A minibinder against a strand edge of thiamine diphosphokinase

A tryptophan one residue short of the C-terminus was the landmark of this site, sitting on a valine-rich strand of thiamine diphosphokinase from Balneolaceae. All structures and binding outcomes described here came from computation, not measurement.

Target sequence: MDVHAVIVSNGMAPKASLIKSETEKADLVIGADGGGNALLEQNISPDVVIGDLDSFIKPNKVHFELIHDPDQETNDLEKALKYASDQGAESCTVLGMYGLRMDHALKNISVLKQFTPKFKQLVFKDDRFSTWHISQKIEAKVEKGTVISLFPLSGKTSGIVTKGLKYSLDDESLENGLRDGTSNEASEELISVEVKEGDLVVFIENKGTVEVVYWR

Starting 64-residue binder: MSEPELELQIIASRPLTPEELAAKRRSAIAFLREVIERHGLADRVEIFDDGQPYIIETRSKRGR

Co-folded model of the target and the binder:
């Protein structure tokens, strides 16, 4: 059974329309700690709220599963992603993972890397960007001028070939701390990013309708 | 080694009407087919529709 999960994490809540549209697509709706508050504020009952629950405001009546996991070795997003995987989710979209503390946002980007192999597709989505961790290839149909950022999270990434970007890479390298590909943009409607060795975090602006083919 | 798996996701900046979504799904399926053909994967993977309106998956054609 192909299950799609949506997780609302404990960062800055996205717009109500994004929460509603993404949860309508989901078979499984998860609040990661305070992300449960954002769901309930929109009158969306999660299937589960999981975490150490220090930020979650418990309502008078709870009509969903509430899982207290006090493990200090993992953050609440990790707990939610593990739960989604254990429930058989094959794709997952995460909302609300950035926008407050930067150290939490950086940790959550590391979690994107850690959990991407657990799903056919794992995407982080906020009001402005959709974000993937790739170790092979991503292709997309976008509007010209769509902002696309390439970030070499894990150190050196080599053999990068892009198509359809304003600042192209042709068998080139990016390296965290030395060279990155932030603030690139689509010069064509069809773009691709392929890597030979290493990985990238790829940000694609939510401009118009984007069709993304992810290589697992 | 595992067979290649591809997944297409439609990402909209606003909610789509049912008519808009149907049109985007047709375009997305054509795009995914073109990607499969361009990379020589037509004998190895096939498009698999499991009823998810914004997600189009492939699966292996193993044994074909």
């Amino acid at each position: 059974m192909d299950v799609h999960a949506v997780i609302v994490s404990n960062g800055m809540a996205p717009k109500a329309s994004l929460i509603k549209s993404e949860t309508e697509k989901a078979d499984l709706v998860i609040g990661a700690d305070g992300g449960g508050n954002a769901l309930l504020e929109q009158n969306i009952s999660p299937d589960v709220v999981i975490g150490d629950l220090d930020s979650f405001i418990k309502p008078n009546k709870v009509h969903f599963e509430l899982i207290h996991d006090p493990d200090q070795e993992t953050n609440d997003l990790e707990k939610a992603l593990k739960y989604a995987s254990d429930q058989g989710a094959e794709s997952c979209t995460v909302l609300g993972m950035y926008g407050l503390r930067m150290d939490h946002a950086l940790k959550n980007i590391s979690v994107l890397k850690q959990f991407t192999p657990k799903f056919k597709q794992l995407v982080f989505k906020d009001d402005r960007f959709s974000t993937w961790h790739i170790s092979q290839k991503i292709e997309a149909k976008v509007e010209k001028g769509t902002v696309i950022s390439l970030f070499p999270l894990s150190g050196k990434t080599s053999g990068i070939v892009t198509k359809g970007l304003k600042y192209s890479l042709d068998d080139e390298s990016l390296e965290n701390g030395l060279r990155d590909g932030t603030s690139n943009e689509a010069s064509e409607e069809l773009i691709s990013v392929e890597v030979k060795e290493g990985d990238l975090v790829v940000f694609i602006e939510n401009k118009g309708t984007v069709e993304v083919v992810y290589w697992r | 080694m595992s067979e290649p798996e591809l997944e297409l996701q439609i990402i909209a900046s606003r909610p789509l009407t049912p008519e808009e979504l149907a049109a985007k799904r047709r375009s997305a399926i054509a795009f995914l087919r073109e990607v499969i053909e361009r990379h020589g994967l037509a004998d190895r993977v096939e498009i698999f529709d499991d009823g998810q309106p914004y997600i189009i998956e492939t699966r292996s054609k193993r044994g074909r």

In the starting model, the binder's first strand ran antiparallel to the target's last, making backbone hydrogen bonds from target Gly208 to Arg216. The binder's first helix lay over target Glu211, Val213 and Trp215. Each design was made from the current lead, initially this starting binder, and compared with it.

1. A28N changed binder Ala28, a helix residue resting against target Glu211. The variant's predicted affinity fell sharply, and no reliable bound structure emerged. The likely explanation was that the helix sat too close to the target here for a larger, polar side chain. Asparagine also favors helices less than alanine does.

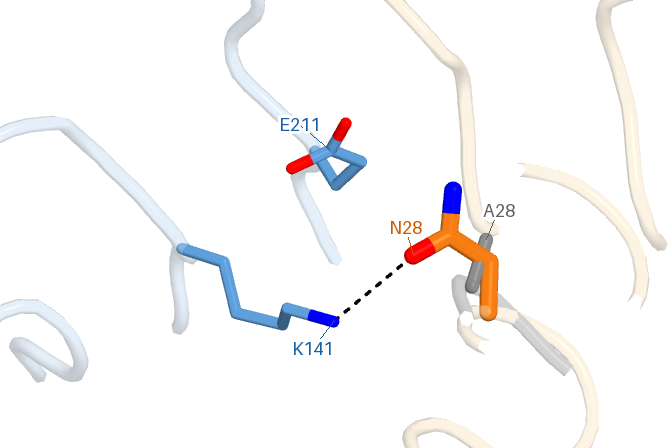
A28N beside target Lys141 and Glu211, with the old side chain gray, the new one orange and target residues blue. Throughout, dashed lines are the polar contacts of just the one model drawn; some don't hold up in repeat predictions, and the text doesn't count them.

2. L6W/F48Y altered the binder's first two strands. Leu6 had lain against target Val213 and Trp215, while Phe48 had no consistent contact. The computed verdict was reduced binding. Trp6 kept both partners and Tyr48 only grazed target Asp2, but binder Glu5 lost its backbone hydrogen bond and salt bridge to target Arg216. The bulky indole may have pried up the end of the strand pairing, though neither swap was tested alone.

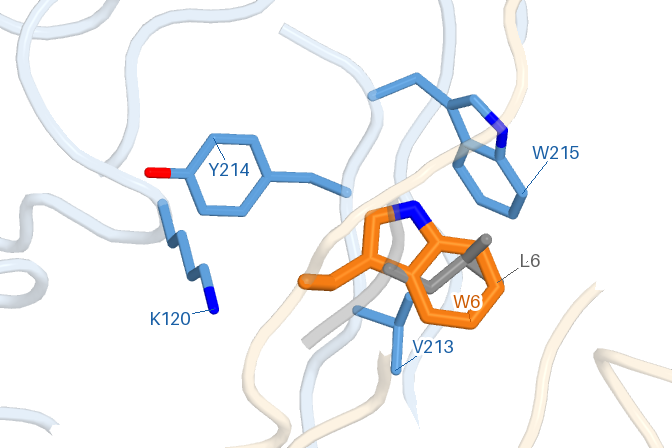
L6W with target Lys120, Val213, Tyr214 and Trp215.

3. L8W/I11V/F31K/Y54E came next. Binder Leu8 had touched target Val213, Ile11 had met Trp132 and Val210, and Tyr54 had leaned on Lys25. Binder Phe31 had nestled among target Ala140, Lys141, Leu190, Glu211 and Val213. This binder was predicted to underperform the current lead badly, and could not be placed with confidence. Burying a lysine where the phenyl ring had been was a plausible cause, as was crowding from Trp8.

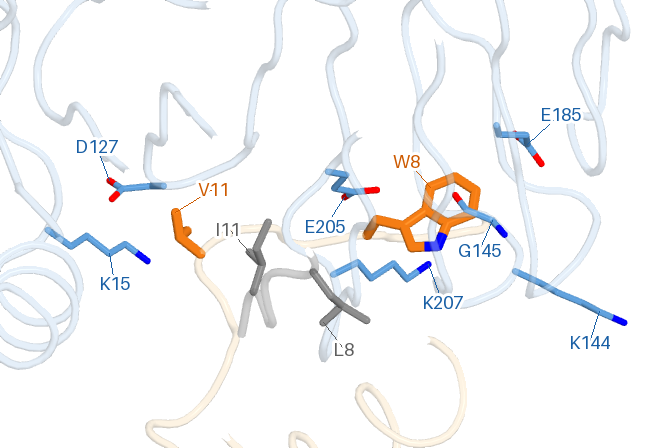
I11V and L8W, with the variant laid onto the current lead's pose and target residues including Lys15, Asp127, Glu205 and Lys207 drawn.

4. In Q9I/H39N/Q52N/Y54G, binder Gln9 had hydrogen-bonded to target Gln121, and His39 had bonded to Lys137 and Glu139 while touching Trp215. Binder Gln52 had skimmed target Asp2, His4 and Ser91, and Tyr54 had contacted Lys25. Modelled recognition of the target was about equal to that of the current lead, which stayed in place. Ile9 rested on Gln121, Asn39 kept the histidine's partners, Asn52 just brushed His4, and Gly54 lost contact. Gains and losses may have cancelled.

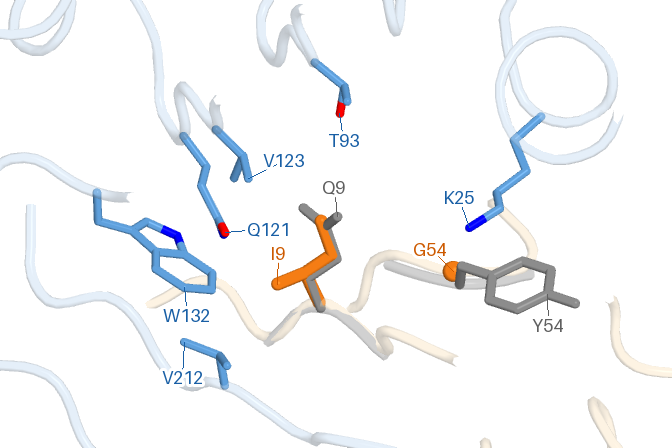
Q9I and Y54G with target residues including Lys25, Gln121, Trp132 and Val212.

5. E5L/L8M/A28Y/L41M covered strand, helix and loop. Binder Glu5 had formed a salt bridge with target Arg216, while Leu8, Ala28 and Leu41 had touched target Val213, Glu211 and Trp215, respectively. The variant lost a great deal of predicted affinity and gave no trustworthy complex. Tyr28 fitted the idea that this position had little room, but the removed charge or either methionine could also have contributed.

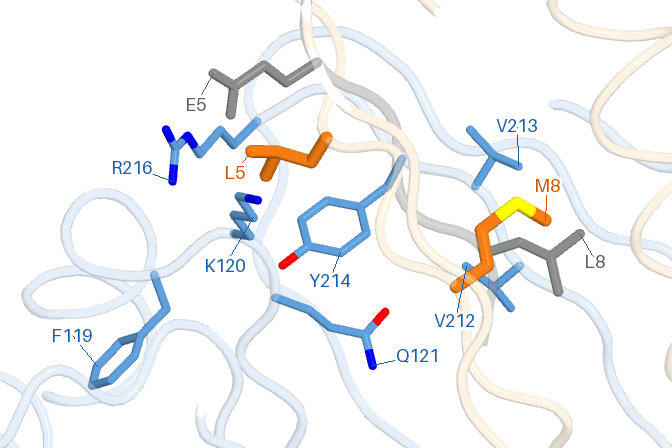
E5L and L8M with target residues including Lys120, Val213, Tyr214 and Arg216.

6. F31L replaced only the binder's helix phenylalanine, which had reached from target Val213 and Glu211 across to Ala140, Lys141 and Leu190. Computed affinity decreased steeply, leaving no dependable binding mode. Since leucine is also hydrophobic, greasiness alone was apparently not enough. The broad, flat ring was probably needed to span these neighboring strands.

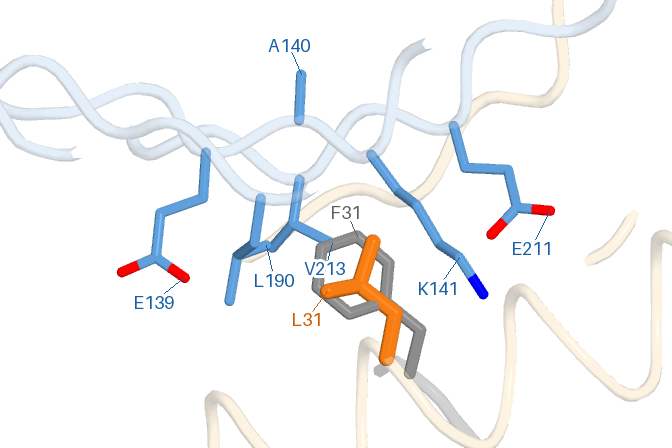
F31L among target Glu139, Ala140, Lys141, Leu190, Glu211 and Val213.

7. Q9I was now tried alone. Binder Gln9 had bonded to target Gln121 and paired through its backbone with Val212. The predicted verdict was improved binding, and this design became the current lead. Ile9 kept the backbone pairing and sat snugly against Gln121, although that residue lost its hydrogen bonds to binder positions 7 and 9. Beta-branched isoleucine favors strands, and its nonpolar bulk was probably worth more than those bonds. By implication, the other swaps in design 4 had together offset this benefit.

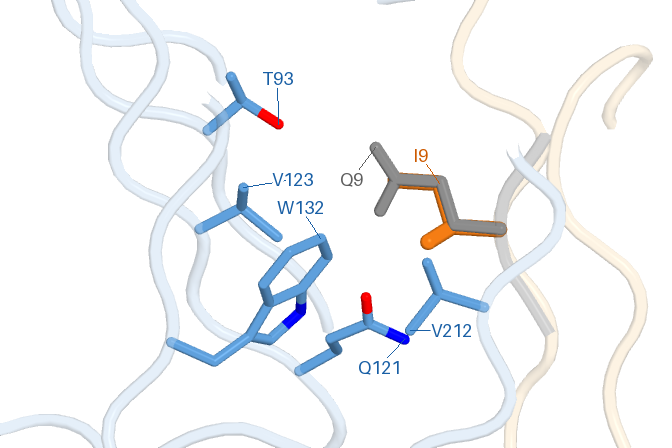
Q9I with target Thr93, Gln121, Val123, Trp132 and Val212.

8. I10L/S27I/Y54A/I55V followed. Binder Ile10 had lightly brushed target Lys25, Thr209 and Val210, and Ser27 had hydrogen-bonded to Glu211. Binder Tyr54 and Ile55 had touched target Lys25 and His4. The binder was predicted to fall far short of the current lead, with no credible docked arrangement. Setting a bulky hydrophobe beside the Glu211 carboxylate may have hurt, but the four swaps could not be separated.

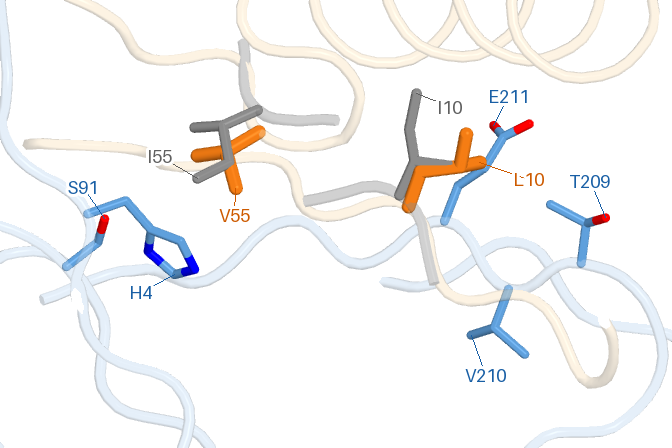
I10L and I55V with target His4, Ser91, Thr209, Val210 and Glu211.

9. L6A shortened the binder leucine that had bridged target Val213 and Trp215. Predicted recognition was poorer than in the current lead. Ala6 still touched Trp215 but no longer reached Val213, and neighboring binder Glu5 lay less closely against target Arg216. Taken with design 2, this suggested that a medium-sized hydrophobe fitted best.

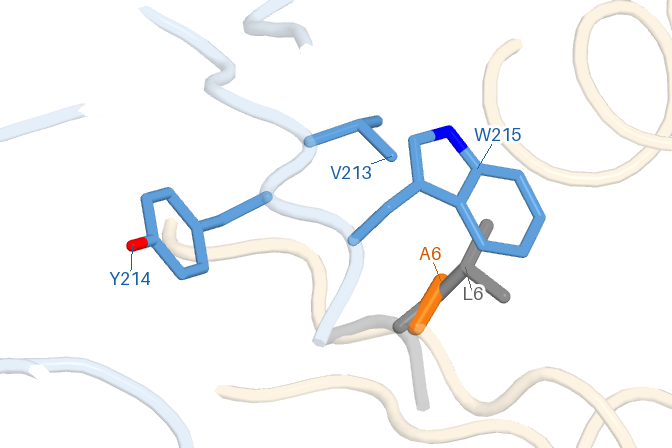
L6A with target Val213, Tyr214 and Trp215.

10. L32A trimmed binder Leu32, a helix residue whose target partner was Val213. The variant lost much of its computed affinity, and its position on the target became uncertain. That was a big effect for so limited a contact. Leu32 probably also braced the helix against the binder's own strand, holding together the hydrophobic cluster around Val213.

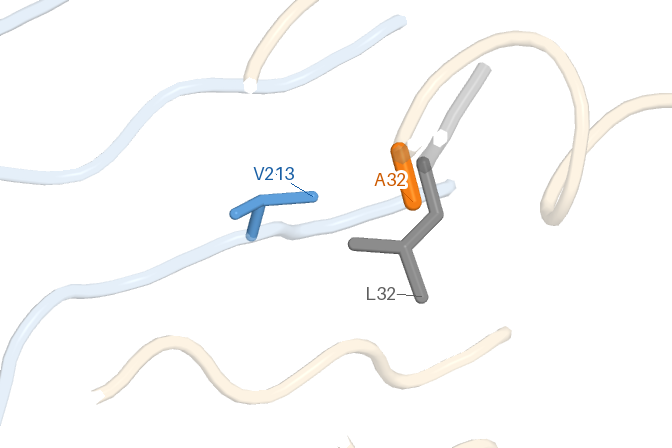
L32A next to target Val213.

11. H39N/I55R changed the end of the binder's helix and its third strand. In the current lead, His39 had bonded to target Lys137 and touched Trp215, while Ile55 had rested against His4. Predicted affinity increased, and both swaps were carried forward. Asn39 kept those partners and added a hydrogen bond to target Glu139, while Arg55 both touched and bonded to His4. An amide can donate and accept hydrogen bonds, which should suit a lysine and glutamate pair, but either swap could have supplied the gain.

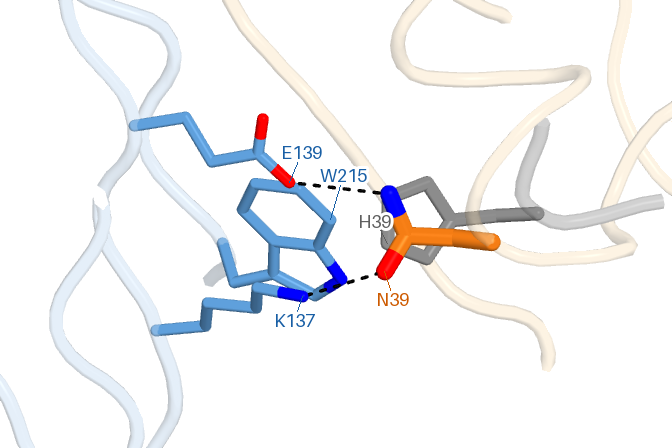
H39N with target Lys137, Glu139 and Trp215.

12. E5P/L8R altered the binder's pairing strand, where Glu5 had held target Arg216 through both backbone and side chain, and Leu8 had touched Val213. The modelled verdict was greatly reduced binding, without a convincing complex. Both swaps had likely drawbacks: proline lacks the backbone NH used in strand pairing, and arginine would bring a charge into the hydrophobic cluster.

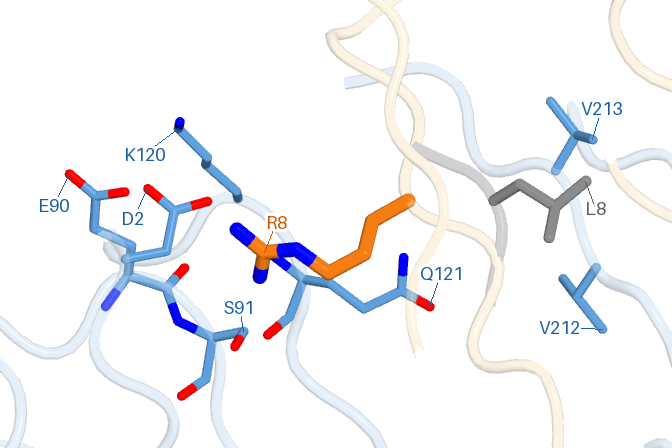
L8R, with the variant laid onto the current lead's pose, and target residues including Lys120, Gln121, Val212 and Val213.

13. I9H/R38L replaced binder Ile9, which had lain against target Gln121 and Trp132, and binder Arg38, which had formed a salt bridge with Glu139. This binder was expected to underperform the current lead by a wide margin. His9 kept the backbone pairing and bonded to Gln121 but lost Trp132, while Leu38 made no lasting contact. As with glutamine, a polar residue at position 9 seemed a poor trade for isoleucine, though the missing salt bridge may have mattered as much.

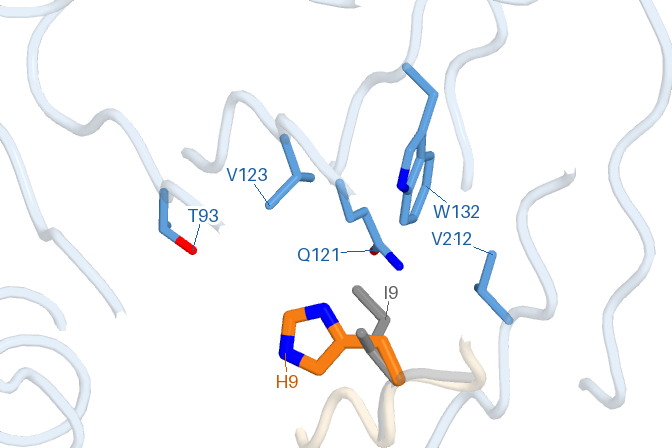
I9H with target Thr93, Gln121, Val123, Trp132 and Val212.

14. K24R exchanged the binder helix lysine that had touched target Thr209 and formed a salt bridge with Glu211. Computed recognition was about equal to that of the current lead, so the swap was not kept. Arg24 preserved both interactions, suggesting that either long, positive side chain could serve.

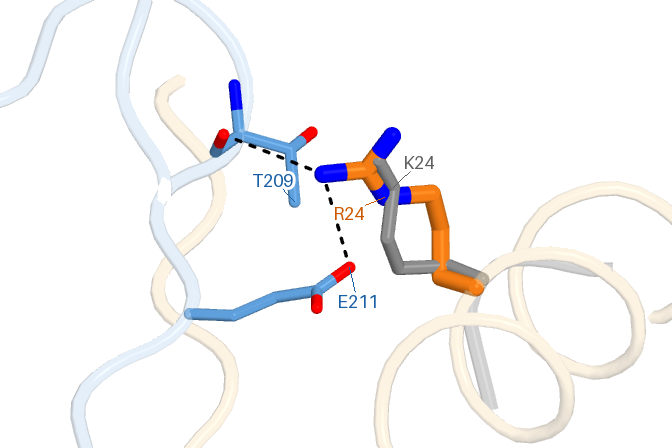
K24R with target Thr209 and Glu211.

15. A12P/R14E/K24R/R26A combined that swap with three others. Binder Lys24 had engaged target Thr209 and Glu211, Ala12 had grazed Lys125, Gly208 and Thr209, and neither Arg14 nor Arg26 had a regular partner. The variant gained predicted affinity and became the current lead. Arg24 kept the salt bridge, Pro12 made only glancing contacts, and Glu14 and Ala26 stayed clear of the target. Binder Ile11 regained its side-chain contact with target Val210, while Ser27 and Ala28 lost Glu211. These contacts did not explain the gain. Since K24R alone had been neutral, a stiffer strand end or lower positive charge may have helped.

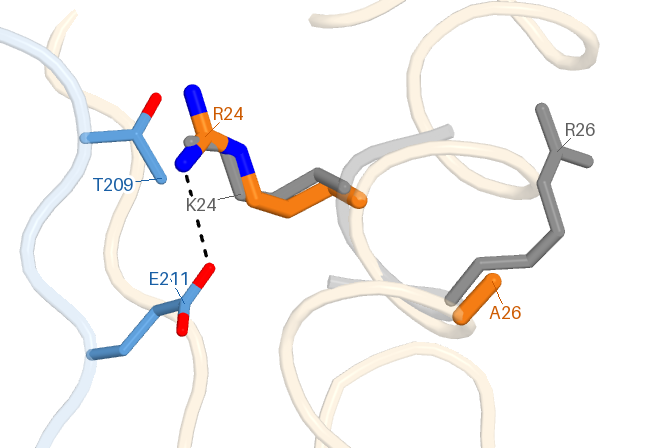
K24R and R26A with target Thr209 and Glu211.

That design was the best overall, carrying Q9I/A12P/R14E/K24R/R26A/H39N/I55R. It had a confidently modelled interface and was predicted to bind far better than the starting binder.

Final sequence: MSEPELELIIIPSEPLTPEELAARRASAIAFLREVIERNGLADRVEIFDDGQPYRIETRSKRGR

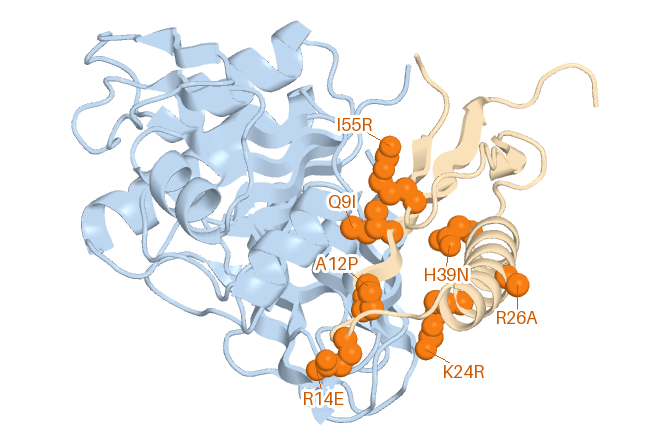
The whole final complex, with the target pale blue, the binder pale orange and side chains that differ from the start as orange spheres.

For this target, the predictions favored an unbroken strand pairing from binder positions 5 to 13, with a hydrophobic cluster over target Val213 and Trp215. The clearest preferences in the binder were an aromatic ring at 31, leucine at 6 and 32, a small residue at 28, and isoleucine at 9 facing target Gln121. Binder Leu8, Ile11 and Val35 completed the nonpolar surface, though none was tested alone.

Around the rim, the favored designs had complementary polar groups: binder Glu5 for target Arg216, lysine or arginine at 24 for Glu211, and Arg38 for Glu139. Binder Asn39, bonding to target Lys137 and Glu139, came in together with Arg55, which ended up bonding to Ser91. The predictions argued against shrinking the cluster's side chains or enlarging position 28. Less directly, because those swaps came in groups, they also argued against charges at 8 or 31 and proline at 5.